# Side-chain substitutions at the interface of a nanobody and an SRPBCC family protein

The starting design is a 112-residue nanobody modelled against an SRPBCC family protein from Pseudomonadota. All structures and outcomes here are computed, so every statement about binding is a prediction, not a measurement.

Target sequence: MTTVNVSETVAASADDVWRIISDFGGVEPNEMIAGCTVDGEGVGAVRTITLNGGGEIIESLESHDNSAQVFSYAIINDCPLPVKNYLSTVKVSDDGNGGATVDWSSTFEAAGAPEDTVVDLIKGVYKGGIARVRSKLGL

Starting nanobody: EVQLVESGGGLVQAGGSLRLSCVASGIFSLKHATAWYRQPPGNERDWVATIFFGITLYADSVKGRFTVSRDNAKNTLYLQMNSLEPEDTATYYCWDKKRDIWGQGTLVTVSS

Predicted complex (target, then binder):
């Protein structure tokens, strides 16, 4: 079992960061992602992320707590990425200085590349996601 | 029954090139992560390259010299190997994530 943890500060309040990052369907198109659709609301909601090269990543919202500012999600399809049994948790907390800390973590099994190579891939995805949160906040 | 069959190995001089093929048979799609590994004589099987959705990953030892690619219409995975070195001598295997299956391997021998 492989664990990834990315922790970054954002120069905005925890509530503002949470509003953006907790929007389960708020996945924006980019160089890899063609689009995202969501079926359902709250825990058990399913998002379908369509990739520009074809194929899909289908994820379910596993837990969501607005007061603790934490949610978790899992990949539920036969995942095209070099991972198996992917489960991720995103937590937002006040950094004590008017900003927020985003802790984005996951557990999975690397499949089809070395663990450290897959860890670097996933870290890049999380850092990119946090960068998009900053962008949405004008930072 | 689904099988992966590698071909294209052989004897080549240092600095030469080879192209390996891995053909998937049956009702089988190479849309998920697929990879090349190699096992040098007397050593462990080492990862070489992975492709998924147009994204390619390479071991440091082959980056810039090897290119992995895929033709989904032919259910074929390729490894183009350029600037070969004696250290590239190994049996090369393809692997498919979806079914967790391996090919039988194709031997590459790079002479100095």
């Amino acid at each position: 079992m492989t664990t990834v943890n990315v922790s970054e500060t954002v120069a905005a309040s925890a509530d503002d960061v949470w509003r953006i990052i907790s929007d389960f369907g708020g996945v924006e198109p980019n160089e890899m992602i063609a689009g995202c659709t969501v079926d359902g609301e709250g825990v058990g909601a399913v998002r379908t992320i369509t990739l520009n090269g074809g194929g899909e990543i289908i994820e379910s919202l596993e837990s969501h707590d607005n007061s603790a500012q934490v949610f978790s999600y899992a990949i539920i399809n036969d995942c095209p990425l070099p991972v198996k049994n992917y489960l991720s948790t995103v937590k937002v907390s006040d950094d004590g200085n008017g900003g927020a800390t985003v802790d984005w973590s996951s557990t999975f099994e690397a499949a089809g590349a070395p663990e450290d190579t897959v860890v670097d891939l996933i870290k890049g995805v999380y850092k990119g996601g946090i960068a998009r949160v900053r962008s949405k906040l004008g930072l | 029954e689904v099988q992966l069959v590698e071909s294209g190995g052989g004897l080549v001089q240092a600095g030469g090139s080879l192209r390996l093929s891995c053909v998937a048979s049956g009702i089988f799609s190479l849309k998920h992560a697929t990879a090349w590994y190699r096992q040098p004589p007397g050593n462990e099987r080492d990862w070489v390259a992975t492709i998924f959705f147009g994204i390619t990953l390479y071991a440091d030892s082959v980056k810039g010299r090897f290119t992995v690619s895929r033709d989904n219409a032919k259910n074929t995975l390729y490894l183009q190997m350029n600037s070969l070195e004696p250290e590239d001598t190994a049996t090369y295997y393809c692997w498919d994530k979806k079914r967790d299956i391996w090919g039988q391997g194709t031997l590459v021998t790079v002479s100095s």

Numbering runs sequentially along each chain, without an antibody scheme. The nanobody sits mainly on target loops around P80 and G112. Binder H32, A33 and K97 form hydrogen bonds to the backbone of the first loop, and binder W47 and T50 to the second. In CDR2, F52 rests against target L81, P82 and L121, while F53 lies against target L51, G54, G55 and P80.

Each round makes substitutions in the binder and is compared with the parent, the best design so far.

## Round 1. Positions 33 and 54

A to N at position 33, with G to S at position 54, ranks better and becomes the parent. In CDR1, N33 still hydrogen-bonds to the backbone of target P80 but now leans on that proline instead of P82. Position 54 has no lasting contact before or after, and neither substitution can be credited alone.

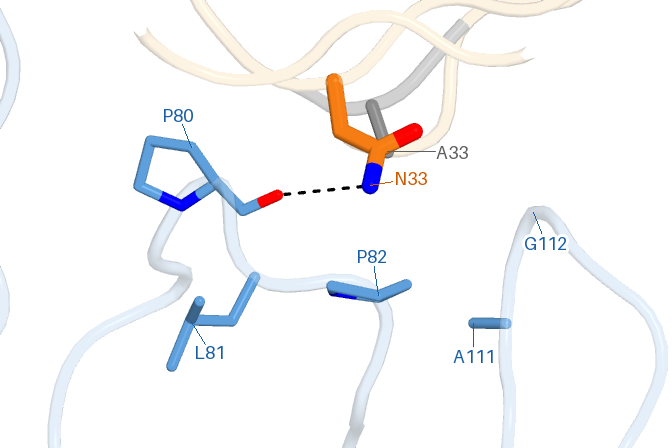
A to N at position 33 near target P80, L81 and P82, with the old side chain gray, the new one orange and target residues blue. Only one of the repeated predictions is pictured each time, with dashes for its possible hydrogen bonds; a bond that most other predictions lack is treated as absent in the text.

## Round 2. Positions 52 and 57

F to A at position 52, with L to Y at position 57, ranks far worse. The model no longer places the binder reliably. F52 covers target P80, L81, P82 and L121, whereas L57 only grazes target A113 and T117. Losing the ring is a plausible cause, though tyrosine may contribute.

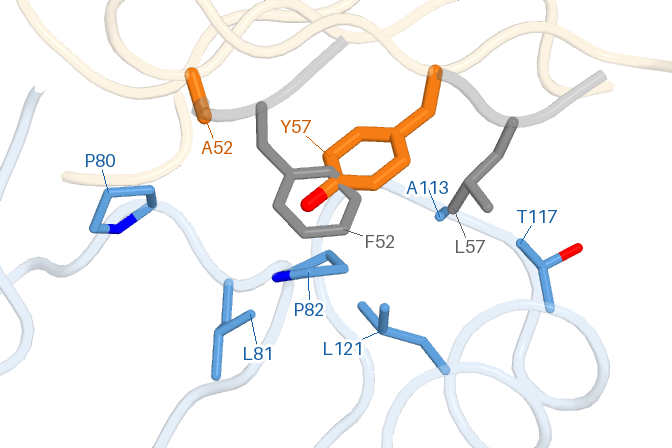
F to A at position 52 and L to Y at position 57, near target P82, T117 and L121.

## Round 3. Position 52

F to E at position 52 is expected to hurt severely, and leaves the pose uncertain. Glutamate brings a charge to the target's proline and leucine side chains, which probably cannot compensate for its lost hydration.

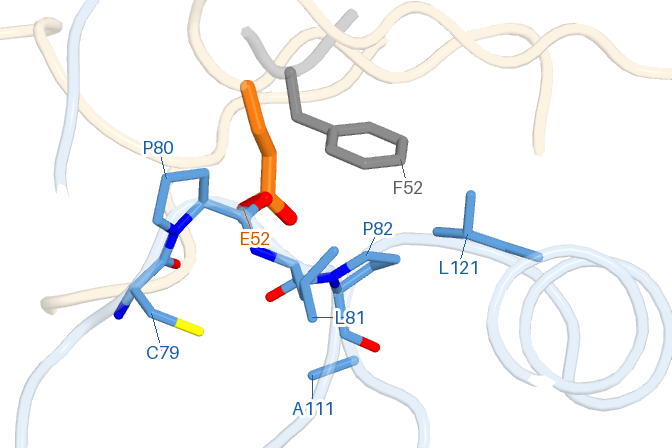
F to E at position 52, near target P80, L81, P82 and L121.

## Round 4. Position 52

With F to L at position 52, the modelled interaction gets much weaker. No dependable pose emerges even though leucine is nonpolar, suggesting that the target patch also needs phenylalanine's reach or flat shape.

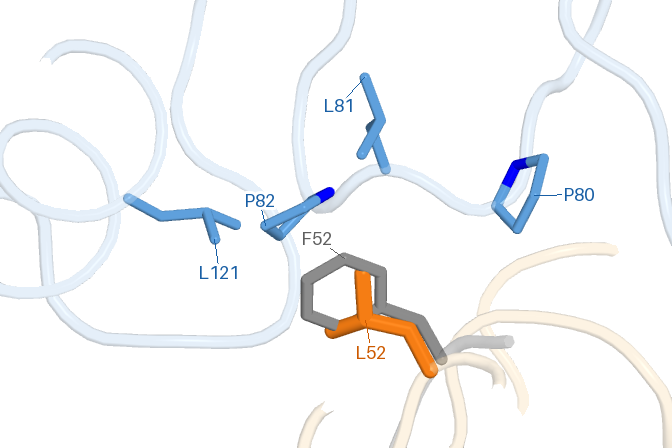
F to L at position 52, beside target P80, L81, P82 and L121.

## Round 5. Positions 32 and 33

H to N at position 32, with N to D at position 33, ranks far worse. Both parent residues touch target P80, and the variant has no trustworthy placement. Aspartate cannot donate a side-chain hydrogen bond as asparagine can, but losing the histidine ring could matter as much.

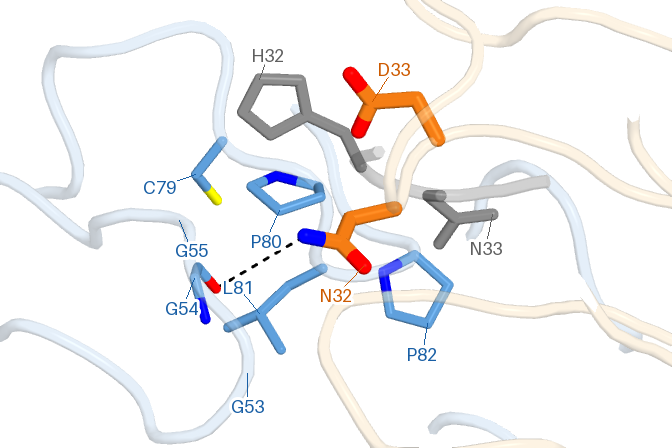
H to N at position 32 and N to D at position 33, near target G54, G55 and P80.

## Round 6. Position 53

F to P at position 53 is expected to hurt greatly. F53 lies against target L51, P80 and L81, while the proline variant cannot be positioned with confidence. Proline restricts the backbone and lacks an amide hydrogen, which may distort CDR2.

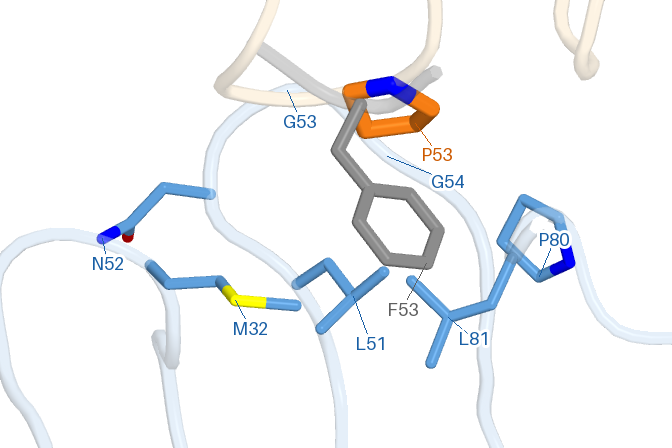
F to P at position 53, near target L51, P80 and L81.

## Round 7. Position 53

F to S at position 53 makes the modelled interaction much stronger and is carried forward. Serine gives up target P80 and L81, keeps L51, and settles against target G53, hydrogen-bonding to the backbone of G53 and G54. This glycine-rich stretch exposes its main chain, which a small residue can probably approach more closely.

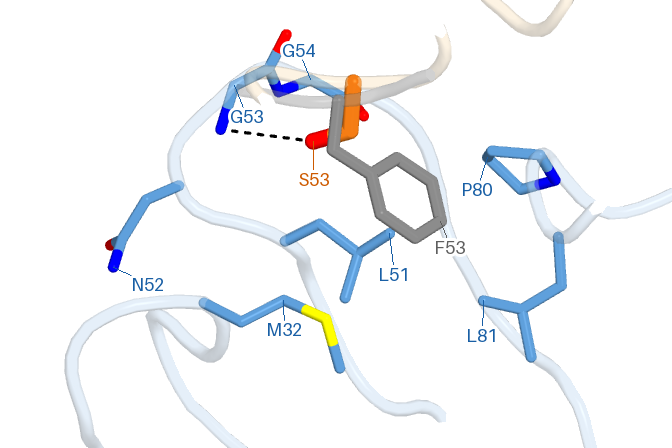
F to S at position 53, beside target L51, G53 and G54.

## Round 8. Positions 52 and 98

F to L at position 52, with K to H at position 98, ranks far worse than the new parent. Leucine retains target P80, L81 and P82 but falls short of L121. In CDR3, H98 hydrogen-bonds to target D78, which K98 only brushes. Given round 4, leucine is the likelier liability.

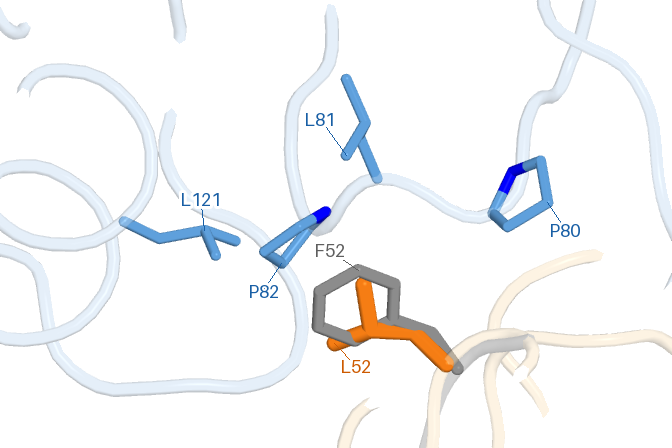
F to L at position 52, with target P80, L81, P82 and L121.

## Round 9. Positions 50 and 52

The modelled interaction gets much weaker with T to M at position 50 and F to N at position 52. M50 touches target P82 and G112 but loses threonine's hydrogen bond to the G112 backbone. N52 bonds to the target P80 backbone while abandoning L81, P82 and L121. The pose shifts, and binder S53 loses its contacts with target L51 and G53 as binder S54 meets L51. Either substitution could be responsible.

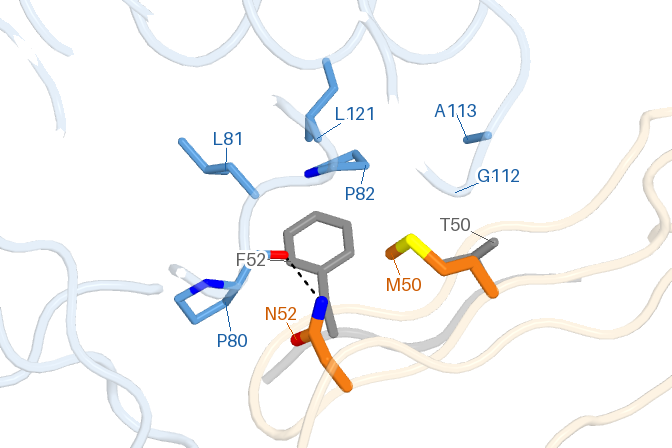
T to M at position 50 and F to N at position 52, near target P80, P82 and G112.

## Round 10. Positions 52 and 53

F to W at position 52, with S to L at position 53, is expected to hurt badly. The binder's placement becomes unreliable. Tryptophan may overfill the space beside target P82, and leucine may crowd the target glycines, but their effects cannot be separated.

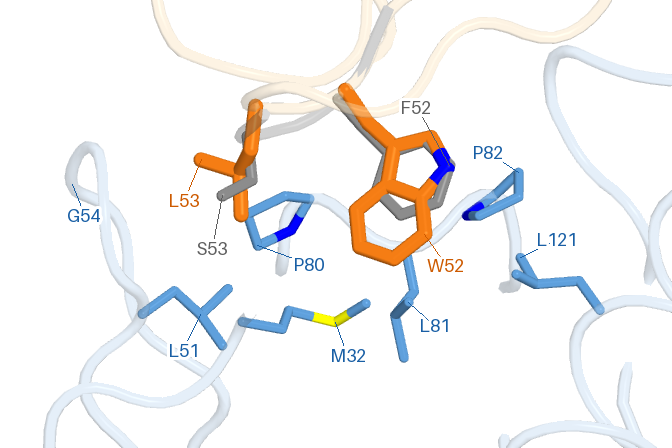
F to W at position 52 and S to L at position 53, near target L51, G54 and P82.

## Round 11. Position 57

L to F at position 57 ranks far worse. The ring keeps leucine's contact with target T117 and adds L121, while binder K98 comes against target D78. These added contacts do not explain the decline.

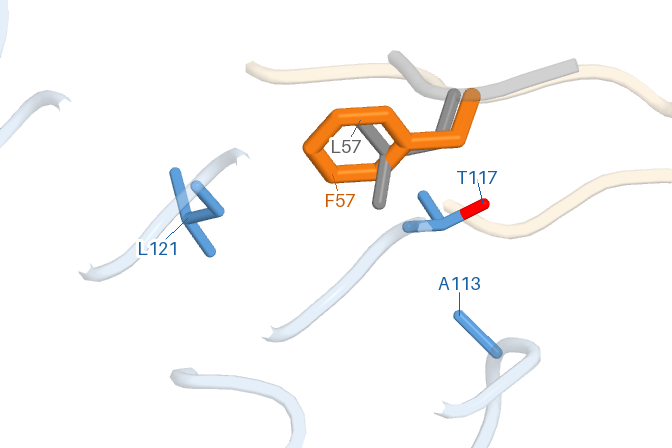
L to F at position 57, beside target A113, T117 and L121.

## Round 12. Positions 52 and 55

With F to G at position 52 and I to G at position 55, the modelled interaction gets far weaker and no clear pose remains. The pair removes both the ring over target P82 and the side chain against target M32, and may also loosen CDR2.

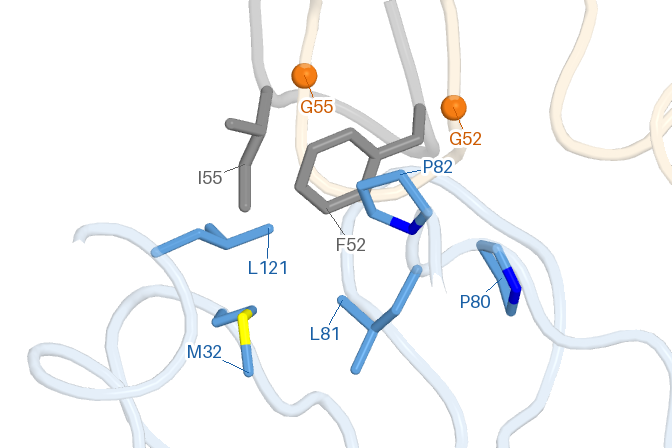
F to G at position 52 and I to G at position 55, near target M32, P82 and L121.

## Round 13. Positions 31 and 55

K to S at position 31, with I to T at position 55, is expected to help and gives the next parent. Position 31 has no persistent contact in either form. T55 only skims target M32, where isoleucine sits firmly, and binder K98 gains contact with target D78. The contacts do not establish which substitution helps.

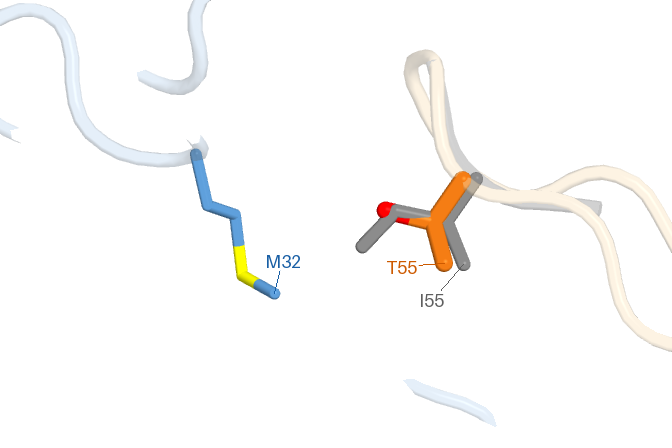
I to T at position 55, next to target M32.

## Round 14. Position 35

A to H at position 35 ranks far worse. Histidine presses against target G112, which alanine scarcely reaches, and binder W47 and T50 lose their hydrogen bonds to its backbone. Binder Y37 bonds there instead, N33 bonds to the target L81 backbone, and F52 reaches target M32. The added bulk appears to disrupt a more favorable arrangement.

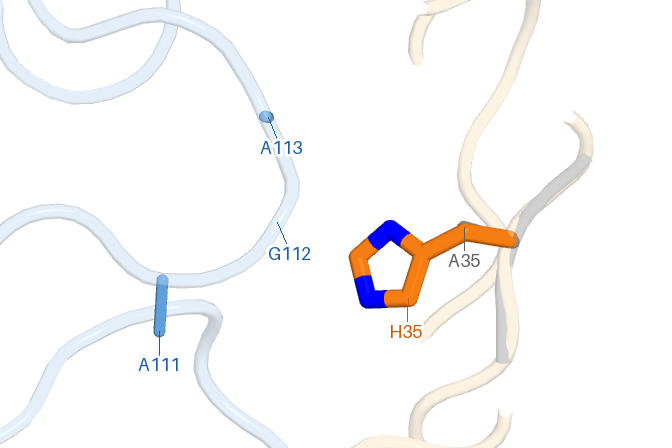
A to H at position 35, beside target A111, G112 and A113.

## Round 15. Position 53

S to G at position 53 leaves the ranking essentially unchanged, so the parent stays. Glycine loses serine's hydrogen bonds and only lightly meets target residues 51 to 54. Binder S54, however, now bonds to the target N52 backbone, and F52 reaches target M32, which may compensate. Small size seems to matter more here than the hydroxyl.

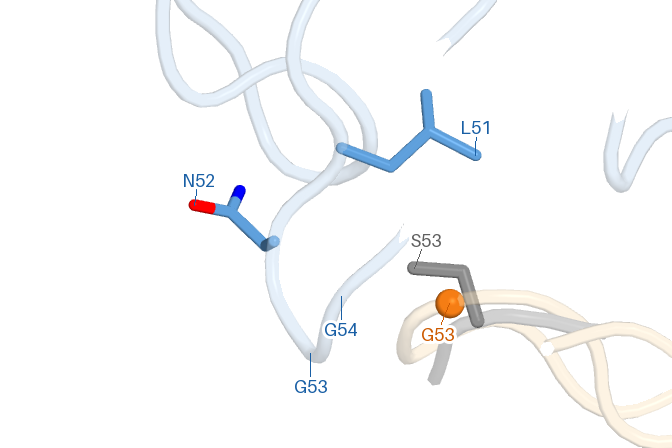
S to G at position 53, beside target L51, N52, G53 and G54.

## The resulting design

The best design is that of round 13, carrying S31, N33, S53, S54 and T55. It ranks far better than the start, and its interface is predicted with confidence.

Final nanobody: EVQLVESGGGLVQAGGSLRLSCVASGIFSLSHNTAWYRQPPGNERDWVATIFSSTTLYADSVKGRFTVSRDNAKNTLYLQMNSLEPEDTATYYCWDKKRDIWGQGTLVTVSS

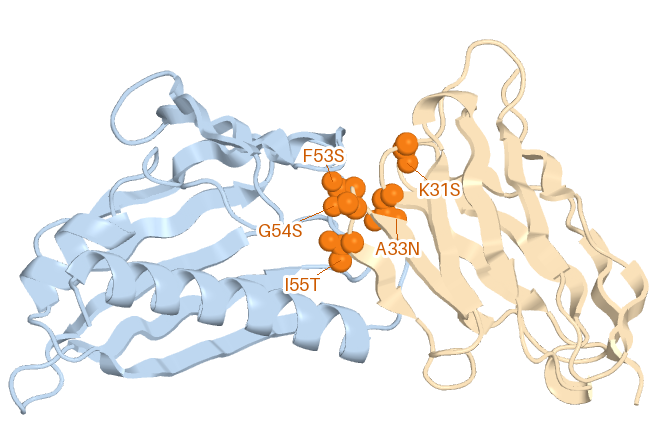
The final complex, with the target pale blue, the binder pale orange and side chains that differ from the start as orange spheres.

## What the target wants from a binder

The predictions favor phenylalanine at binder position 52, spanning target P80, L81, P82 and L121. Every variant replacing it ranks far worse, although only glutamate and leucine are tried alone. At position 53 they favor serine or glycine, small enough to approach the target backbone around G53.

Hydrogen bonds to the target's main chain hold much of the remaining modelled interface: binder N33 to P80, W47 and T50 to G112, and K97 to C79, L81 and V83. Binder K97 also forms a salt bridge with target D78, while H32 lies against target P80 and W95 against target G112. None of these binder residues is varied alone, so their individual value is uncertain.

The predictions disfavor proline at binder position 53, phenylalanine in place of L57, and histidine in place of the small A35. Adding contacts is no guarantee of stronger predicted binding at this site.